Student: The target is an ABC transporter related protein, possibly one domain of it.
Target sequence: MKKLVIENVSKYYDKKAILSKINLFVSQNECLGIMGESGSGKSTLAKLIVGLEPFDEGNIIFNKISYKNINKKQLSLIHRKIQLVFQNAFGAVNPKYTVEEVLTEPLKIHYKKEISYEEMKKRAKNFLKKVGLDPEFMSQKSIQLSGGQLQRVCIARALILEPEIIIFDESVSGLDPIIQEQILELLGSLKETMNLTYIFVSHDFEACYCLCDKIAIFENGEIADIIENLDSPIIVKNERIKRILGKAVDFIETIQ
Starting binder, a nanobody, with each chain numbered sequentially: QVQLQESGGGLVQAGGSLRLSCAASGITTNDYIAAWYRQTPGKQRERIAIIMTSGGTVYVDSVKGRFTISRDDAKNTMYLQMNSLIPEDTAVYYCNLLLIEDGVISPFWGRGTQVTVSS

Folding the sequences together gives this model.
């Protein structure tokens, strides 16, 4: 079942095309990878999907909800059911907030009249466990955490609203390789145990290959290729696509 | 002309161990991603372990802590050490290699080896 459908979506800024006629979909419990160099339009697409910015042409459909003429109730639902996790974990949280404050904030925004603060704390502890952190971290300030620990907290923050789709915008980039492996394993496990659907934005082919079921390659605001079946040869003769595919492809180029 | 040949499968009692090997021939580079998949009858093939070009490893929950993927570049051989086996591990195990060469990403598969775990 298609969970999210992007139909001929275009986005302009001062008449410059940032995205041109994007066509993509992601099915329930699937991970769609989005690869491309910086400035290729990946983050703009993520903002359109989460409903933070409007598109100029085309349509986005989430669970039969069309983003055309979307009303406030539908937009509020989108903001709860589609969550975004950013690359820079330290830049994504108030450094003076405790982990408890980071995790309970979404619940206060969306559910403060419906559940007590004690219930919010109980949920926060539960989601800390789900991301592999001790509930004792609740009292620690965000600035006291390692980058990997803080990224796990940011993942838990996204999970606590019990979304259907999570978008990861370069969320493992810049992490130590060992921590990156741990986060990728965590994301794979969460997808299955919580029946989540992922959109994973990255410039790292191996990370996408590890986590994703299919990979869309972005170039200059367009989809240059979609890698859906790794059982067949994928010919990468375009120099920009070679660079997008990352360090493994770069190593092969130097040998030749 | 890349060919993968698995070995080391067989029958083992629950709690036991097996080491699967995957010998690769026809490769001239260490720039590949290797993986082990398994398949039970009537189900889709599942990737259970991957070893990246960096040497980093990723596992699915059902095998994490029990299985170890590794590779020996001098022998062009990949391994899956399977410990603490349970009957649910019974499957055909496939070696997979994703070779990145001349701007082409090419998957290769072994023919599979049966692993049977008796209760």
Structures and binding effects alike are computed by a model, not measured in a lab. The template is the best design so far, which for now is the starting nanobody. The first step changes three CDR2 residues at once. Does Ile50→Ser + Met52→Asp + Tyr59→Leu compromise predicted binding relative to the template?

Tutor: Yes, the model expects a large loss, so the template stays as it was. In the template, the binder's Ile50 packs against the target's Tyr209 and Cys210, Met52 packs against Glu181 and Glu206, and the backbone of Tyr59 hydrogen-bonds to Glu185. The model finds no reliable placement for the variant, so its new contacts are unknown. One likely problem is Asp52, which would put a negative charge near two target glutamates. With three substitutions together, though, the blame can't be divided.

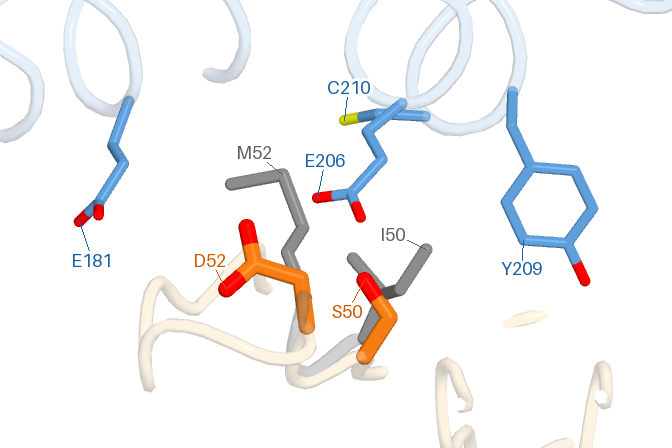
Close-up of Met52→Asp and Ile50→Ser, with the old side chains in gray, the new ones in orange and the target's Glu181, Glu206, Tyr209 and Cys210 in blue; the variant is laid onto the earlier design's pose. These views use one predicted model apiece and draw its polar contacts as dashes; the text counts only contacts that most of the models share.

Student: The next step is in CDR3. Would you keep the Val104→Thr variant or drop it?

Tutor: Either way; predicted binding doesn't shift, and the template stays. Val104 only grazes the target's Ile234, and Thr104 does the same. The two side chains are similar in size, so trading a methyl for a hydroxyl probably matters little at such a light contact.

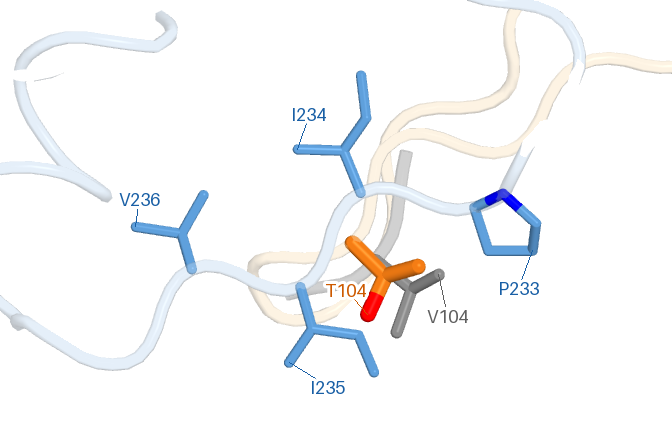
Close-up of Val104→Thr near the target's Pro233, Ile234, Ile235 and Val236.

Student: Now CDR1. True or false: Asp31→Asn would boost the binder's predicted affinity for the target.

Tutor: True; predicted affinity goes up, and Asn31 joins the template. Asp31 has no steady contact with the target, whereas Asn31 hydrogen-bonds to the target's Glu253 and packs against it. A plausible reason is charge: aspartate and glutamate are both negative, and asparagine is neutral.

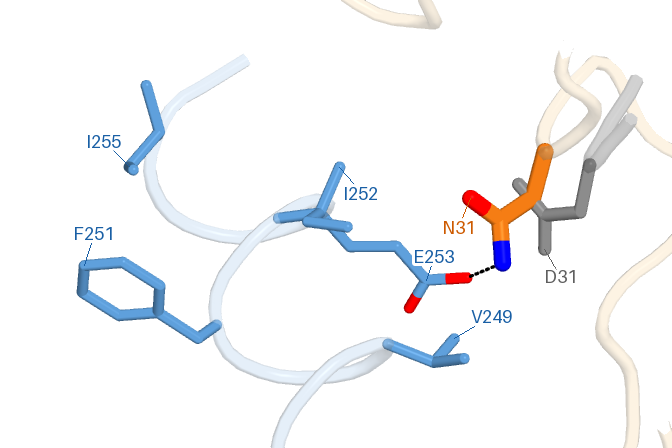
Close-up of Asp31→Asn near the target's Val249, Phe251, Ile252, Glu253 and Ile255.

Student: Staying at that position, what's the predicted binding outcome of Asn31→Tyr?

Tutor: No meaningful shift, so the template keeps Asn31. Tyr31 still packs against Glu253 but gives up the hydrogen bond. Tyrosine is neutral too, which fits the idea that shedding the negative charge matters more here than the exact side chain.

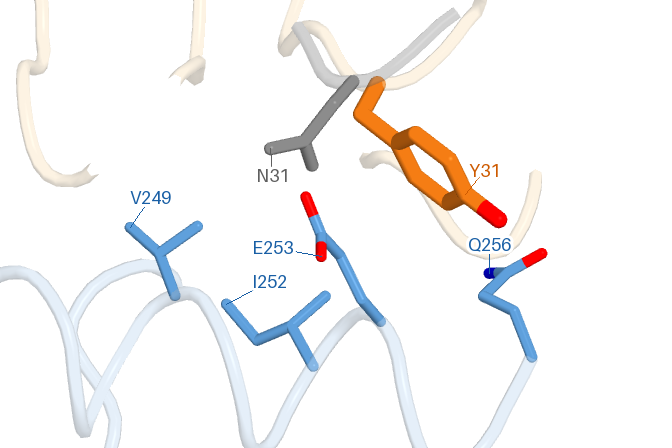
Close-up of Asn31→Tyr near the target's Val249, Ile252, Glu253 and Gln256.

Student: The next step spans CDR1 and CDR3. Does Ile33→Lys + Gly103→Ile + Pro107→Met compromise predicted binding relative to the template?

Tutor: Yes, badly, by the model's estimate, and none of the three is carried forward. The template's Ile33 packs against the target's Phe205, Glu206 and Tyr209, and Pro107 packs against Ser232 and Pro233. Gly103 makes only light contact with Val236, Lys242 and Leu245. No trustworthy placement emerges for the variant. Putting a charged lysine where Ile33 meets two aromatic rings may hurt, but this step can't separate the three effects.

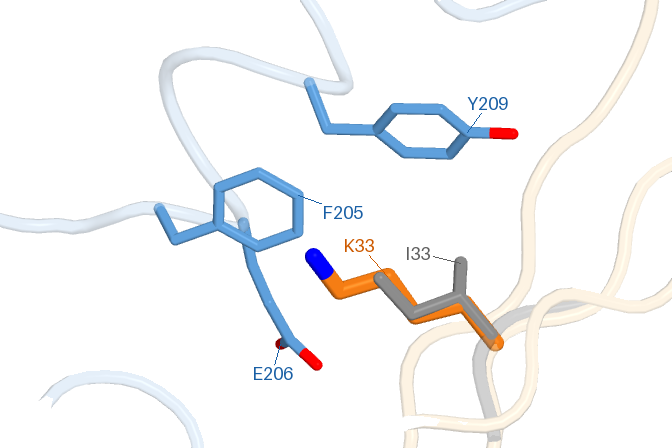
Close-up of Ile33→Lys near the target's Phe205, Glu206 and Tyr209, with the variant laid onto the earlier design's pose.

Student: Here is position 33 on its own. Would you keep the Ile33→Ser variant or drop it?

Tutor: Drop it; predicted binding suffers heavily, and Ile33 stays in the template. Ser33 gains a hydrogen bond to the target's Glu206 but loses the packing against Phe205, Glu206 and Tyr209. Serine is small and polar, so the new bond apparently doesn't make up for the lost greasy contact.

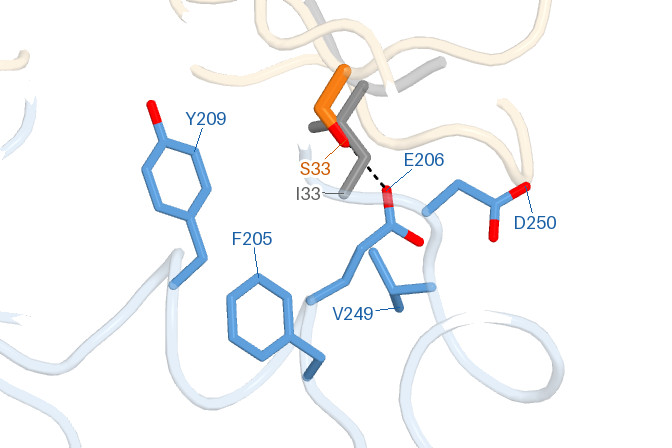
Close-up of Ile33→Ser near the target's Phe205, Glu206, Tyr209, Val249 and Asp250.

Student: Back to CDR2. True or false: Ser54→Ala would boost the binder's predicted affinity for the target.

Tutor: False; predicted affinity stays level, and the template keeps Ser54. That residue has no steady contact, while Ala54 packs against the target's Ile178 and Glu181, and its backbone hydrogen-bonds to Glu181. The whole pose moves, however. Binder residues Tyr37 and Arg45 now pack against Pro233, and Arg47 pairs backbone to backbone with Asp231, but Thr53 loses its packing on Glu206 and Leu98 its packing on Phe205. Gains and losses may roughly cancel.

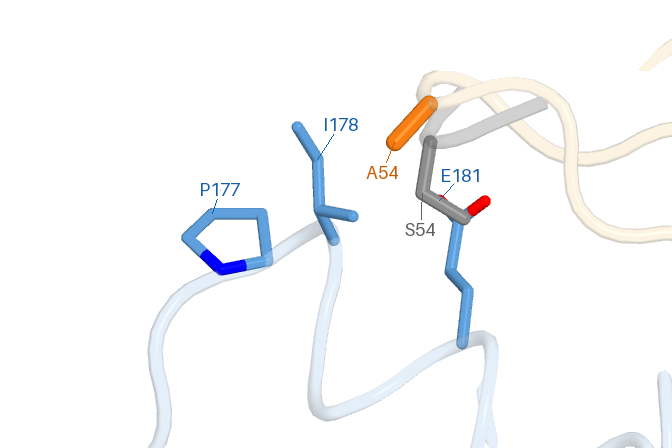
Close-up of Ser54→Ala near the target's Pro177, Ile178 and Glu181, with the old binder laid onto the new pose.

Student: Position 50 returns, this time alone. What's the predicted binding outcome of Ile50→Lys?

Tutor: A large reduction, so Ile50 stays in the template. There it packs against the target's Cys210. The model can't place the lysine variant with any certainty. A long, charged side chain is probably a poor replacement for a greasy one at this spot.

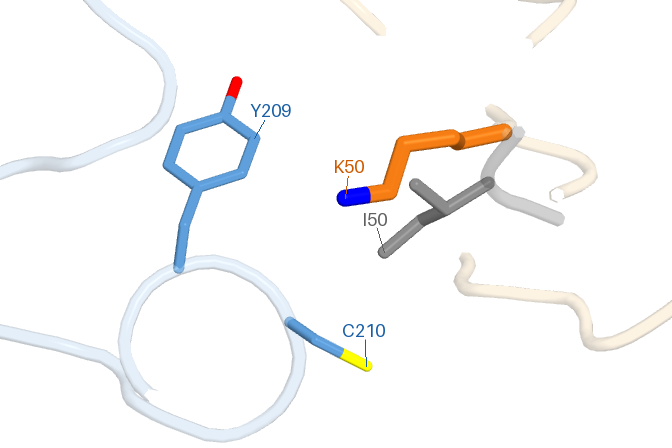
Close-up of Ile50→Lys near the target's Tyr209 and Cys210.

Student: Three substitutions again, one in CDR1 and two in CDR3. Does Asn31→Asp + Ile100→Val + Ile105→Leu compromise predicted binding relative to the template?

Tutor: No, it matches it in the model, and the template is unchanged. Asp31 loses the contact with the target's Glu253. Val100 keeps the packing on Val249 but not on Phe205. Leu105 still packs against Phe205, trades Leu245 for Ile234 and Val249, and pairs backbone to backbone with Ile234. The changes at 100 and 105 may offset the return of Asp31, but nothing here isolates them.

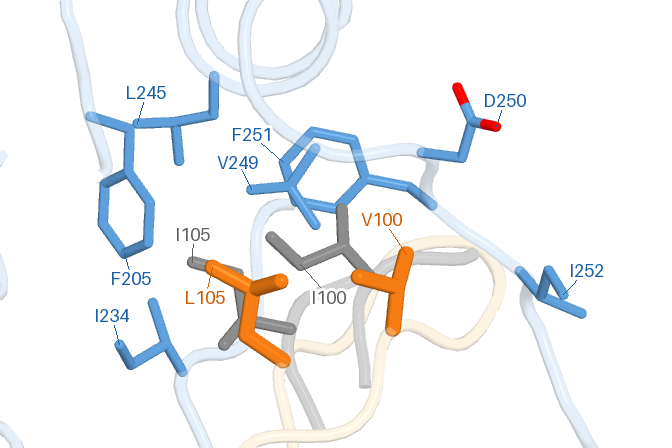
Close-up of Ile105→Leu and Ile100→Val near the target's Phe205, Ile234, Leu245, Val249, Asp250, Phe251 and Ile252.

Student: Position 100 now changes by itself. Would you keep the Ile100→Leu variant or drop it?

Tutor: Keep it; predicted binding improves, and Leu100 enters the template. The contacts don't fully explain why. Ile100 packs against the target's Phe205 and Val249, and Leu100 holds only Phe205. Elsewhere, the binder's Leu98 gains packing on Leu230. Leucine is as greasy and as large as isoleucine but differently branched, so a subtle change of fit is possible.

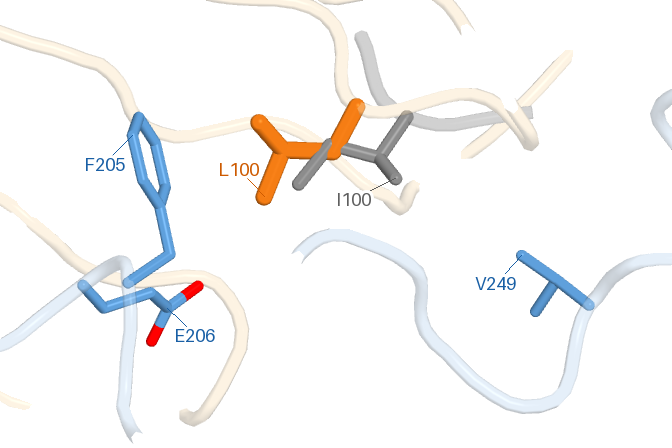
Close-up of Ile100→Leu near the target's Phe205, Glu206 and Val249.

Student: Next is a small trim in CDR2. True or false: Thr53→Ser would boost the binder's predicted affinity for the target.

Tutor: False; predicted affinity goes down, and Thr53 stays. Both residues hydrogen-bond to the target's Glu206 through backbone and side chain, but only threonine also packs against it. The pose shifts as well: Lys64 loses packing on Glu185, and Leu98 and Pro107 lose theirs on Leu230, while Ile105 gains packing on Ile234. Serine lacks threonine's methyl group, which probably accounts for the packing lost at position 53.

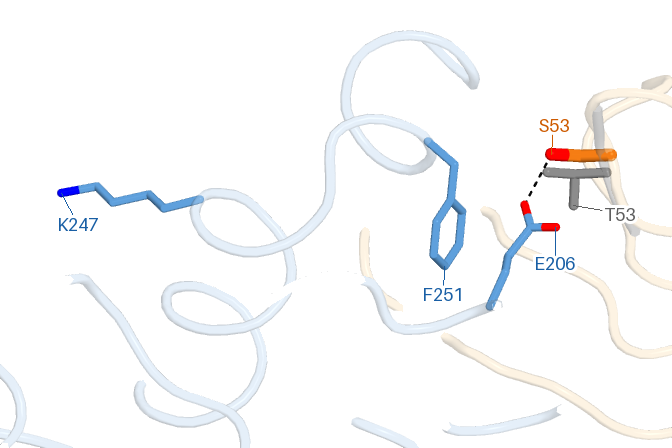
Close-up of Thr53→Ser near the target's Glu206, Lys247 and Phe251.

Student: Now two CDR2 changes and one in CDR3. What's the predicted binding outcome of Met52→Arg + Val58→Phe + Ser106→Thr?

Tutor: An improvement, and all three join the template. Met52 packs against the target's Glu181, Glu206 and Cys210. Arg52 keeps the last two, adds salt bridges to Asp204 and Glu206, and hydrogen-bonds to Gln180. Val58 packs against Glu181 and Glu185, while the larger Phe58 reaches Leu184, Glu185, Cys210 and Leu211. Thr106 packs against Pro233, which Ser106 only grazes. There are losses too: Arg47's bond to the backbone of Cys210, and Leu100's packing on Phe205. A positive charge among acidic residues is an appealing explanation, but the three substitutions share the credit.

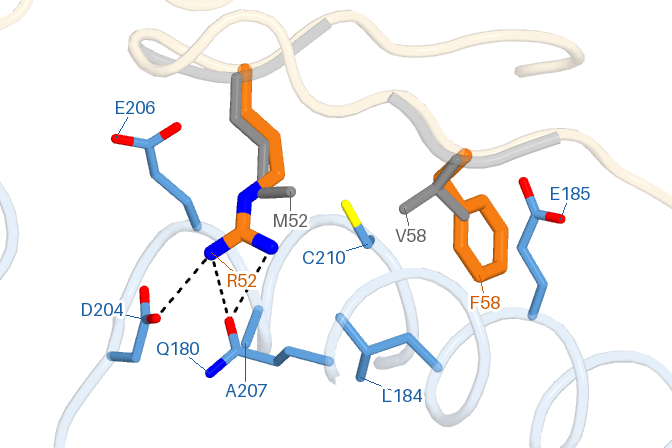
Close-up of Met52→Arg and Val58→Phe near the target's Gln180, Leu184, Glu185, Asp204, Glu206, Ala207 and Cys210.

Student: Thr53→Ser comes back on this new template. Does it compromise predicted binding relative to the template?

Tutor: Yes, and this time the predicted loss is large, so Thr53 remains. Again Ser53 keeps both hydrogen bonds to the target's Glu206 and loses the packing. The missing methyl is still the likeliest reason, though the contacts don't show why the penalty is greater here.

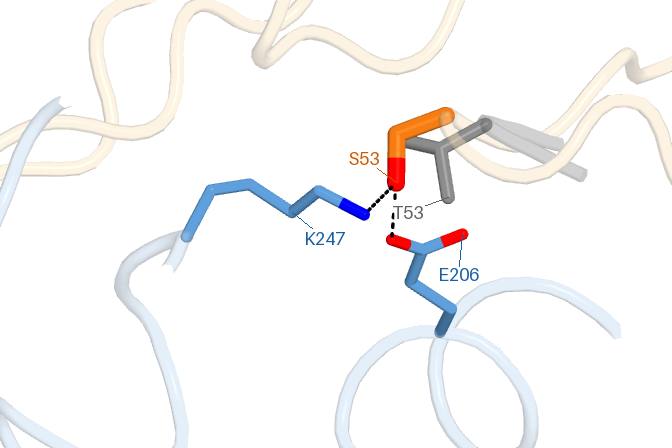
Close-up of Thr53→Ser on the newer template, near the target's Glu206 and Lys247.

Student: Then a CDR3 proline. Would you keep the Pro107→Ser variant or drop it?

Tutor: Drop it; predicted binding suffers, and Pro107 stays. It packs against the target's Leu230, Ser232 and Pro233, whereas Ser107 only brushes Ile234. The pose also shifts, and Ile105 loses its backbone pairing with Ile234. Serine is smaller and more polar, so it probably can't replace proline's packing.

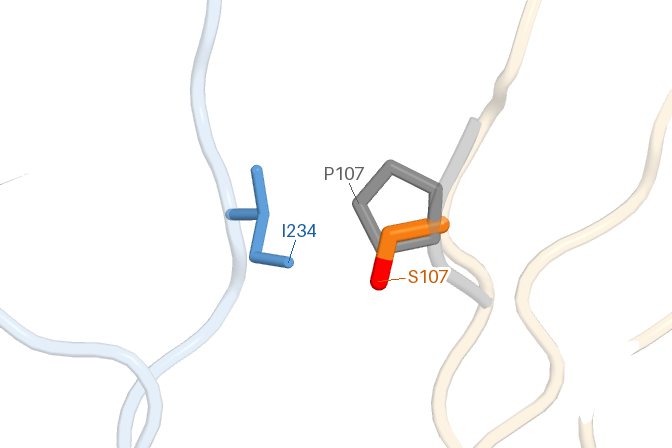
Close-up of Pro107→Ser near the target's Ile234, with the old binder laid onto the new pose.

Student: So which design finishes best?

Tutor: The template as it now stands, carrying Asp31→Asn, Ile100→Leu, Met52→Arg, Val58→Phe and Ser106→Thr. It is predicted to bind far better than the starting nanobody, though the model is only moderately confident in its interface.
Final sequence: QVQLQESGGGLVQAGGSLRLSCAASGITTNNYIAAWYRQTPGKQRERIAIIRTSGGTFYVDSVKGRFTISRDDAKNTMYLQMNSLIPEDTAVYYCNLLLLEDGVITPFWGRGTQVTVSS

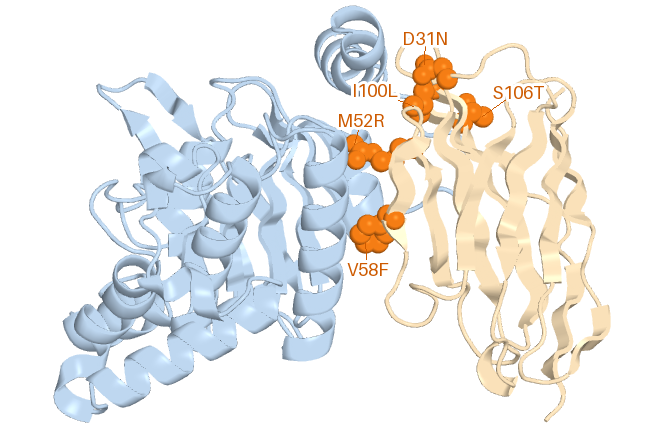
The whole final complex, with the target in pale blue, the binder in pale orange and the side chains that differ from the start as orange spheres.

Student: What does this target want from a binder?

Tutor: The predictions favor a greasy core flanked by well-placed polar contacts. Ile33 and Ile50 sit against the target's Phe205, Tyr209 and Cys210, and both should stay greasy: serine at 33 and lysine at 50 each cost a lot on their own. Thr53 needs its methyl as well as its hydrogen bonds to Glu206, since serine loses out on two templates.

Around that core, the target is rich in acid. Arginine at 52 suits Asp204 and Glu206, and a large aromatic at 58 covers more of the surface, though both arrived together with Thr106. Aspartate at 52 looks unwise, but it was tried only in a group. At 31, neutral asparagine or tyrosine is favored over aspartate, with some doubt, because aspartate held level when 100 and 105 changed too.

In CDR3, keep Pro107 for its packing on the loop around Leu230 to Pro233. Leucine is favored at 100, for reasons the contacts leave unclear. Positions 54 and 104 tolerate the small changes tried, so they offer little to gain from similar swaps. Above all, avoid trading buried greasy contact for a lone hydrogen bond or a misplaced charge.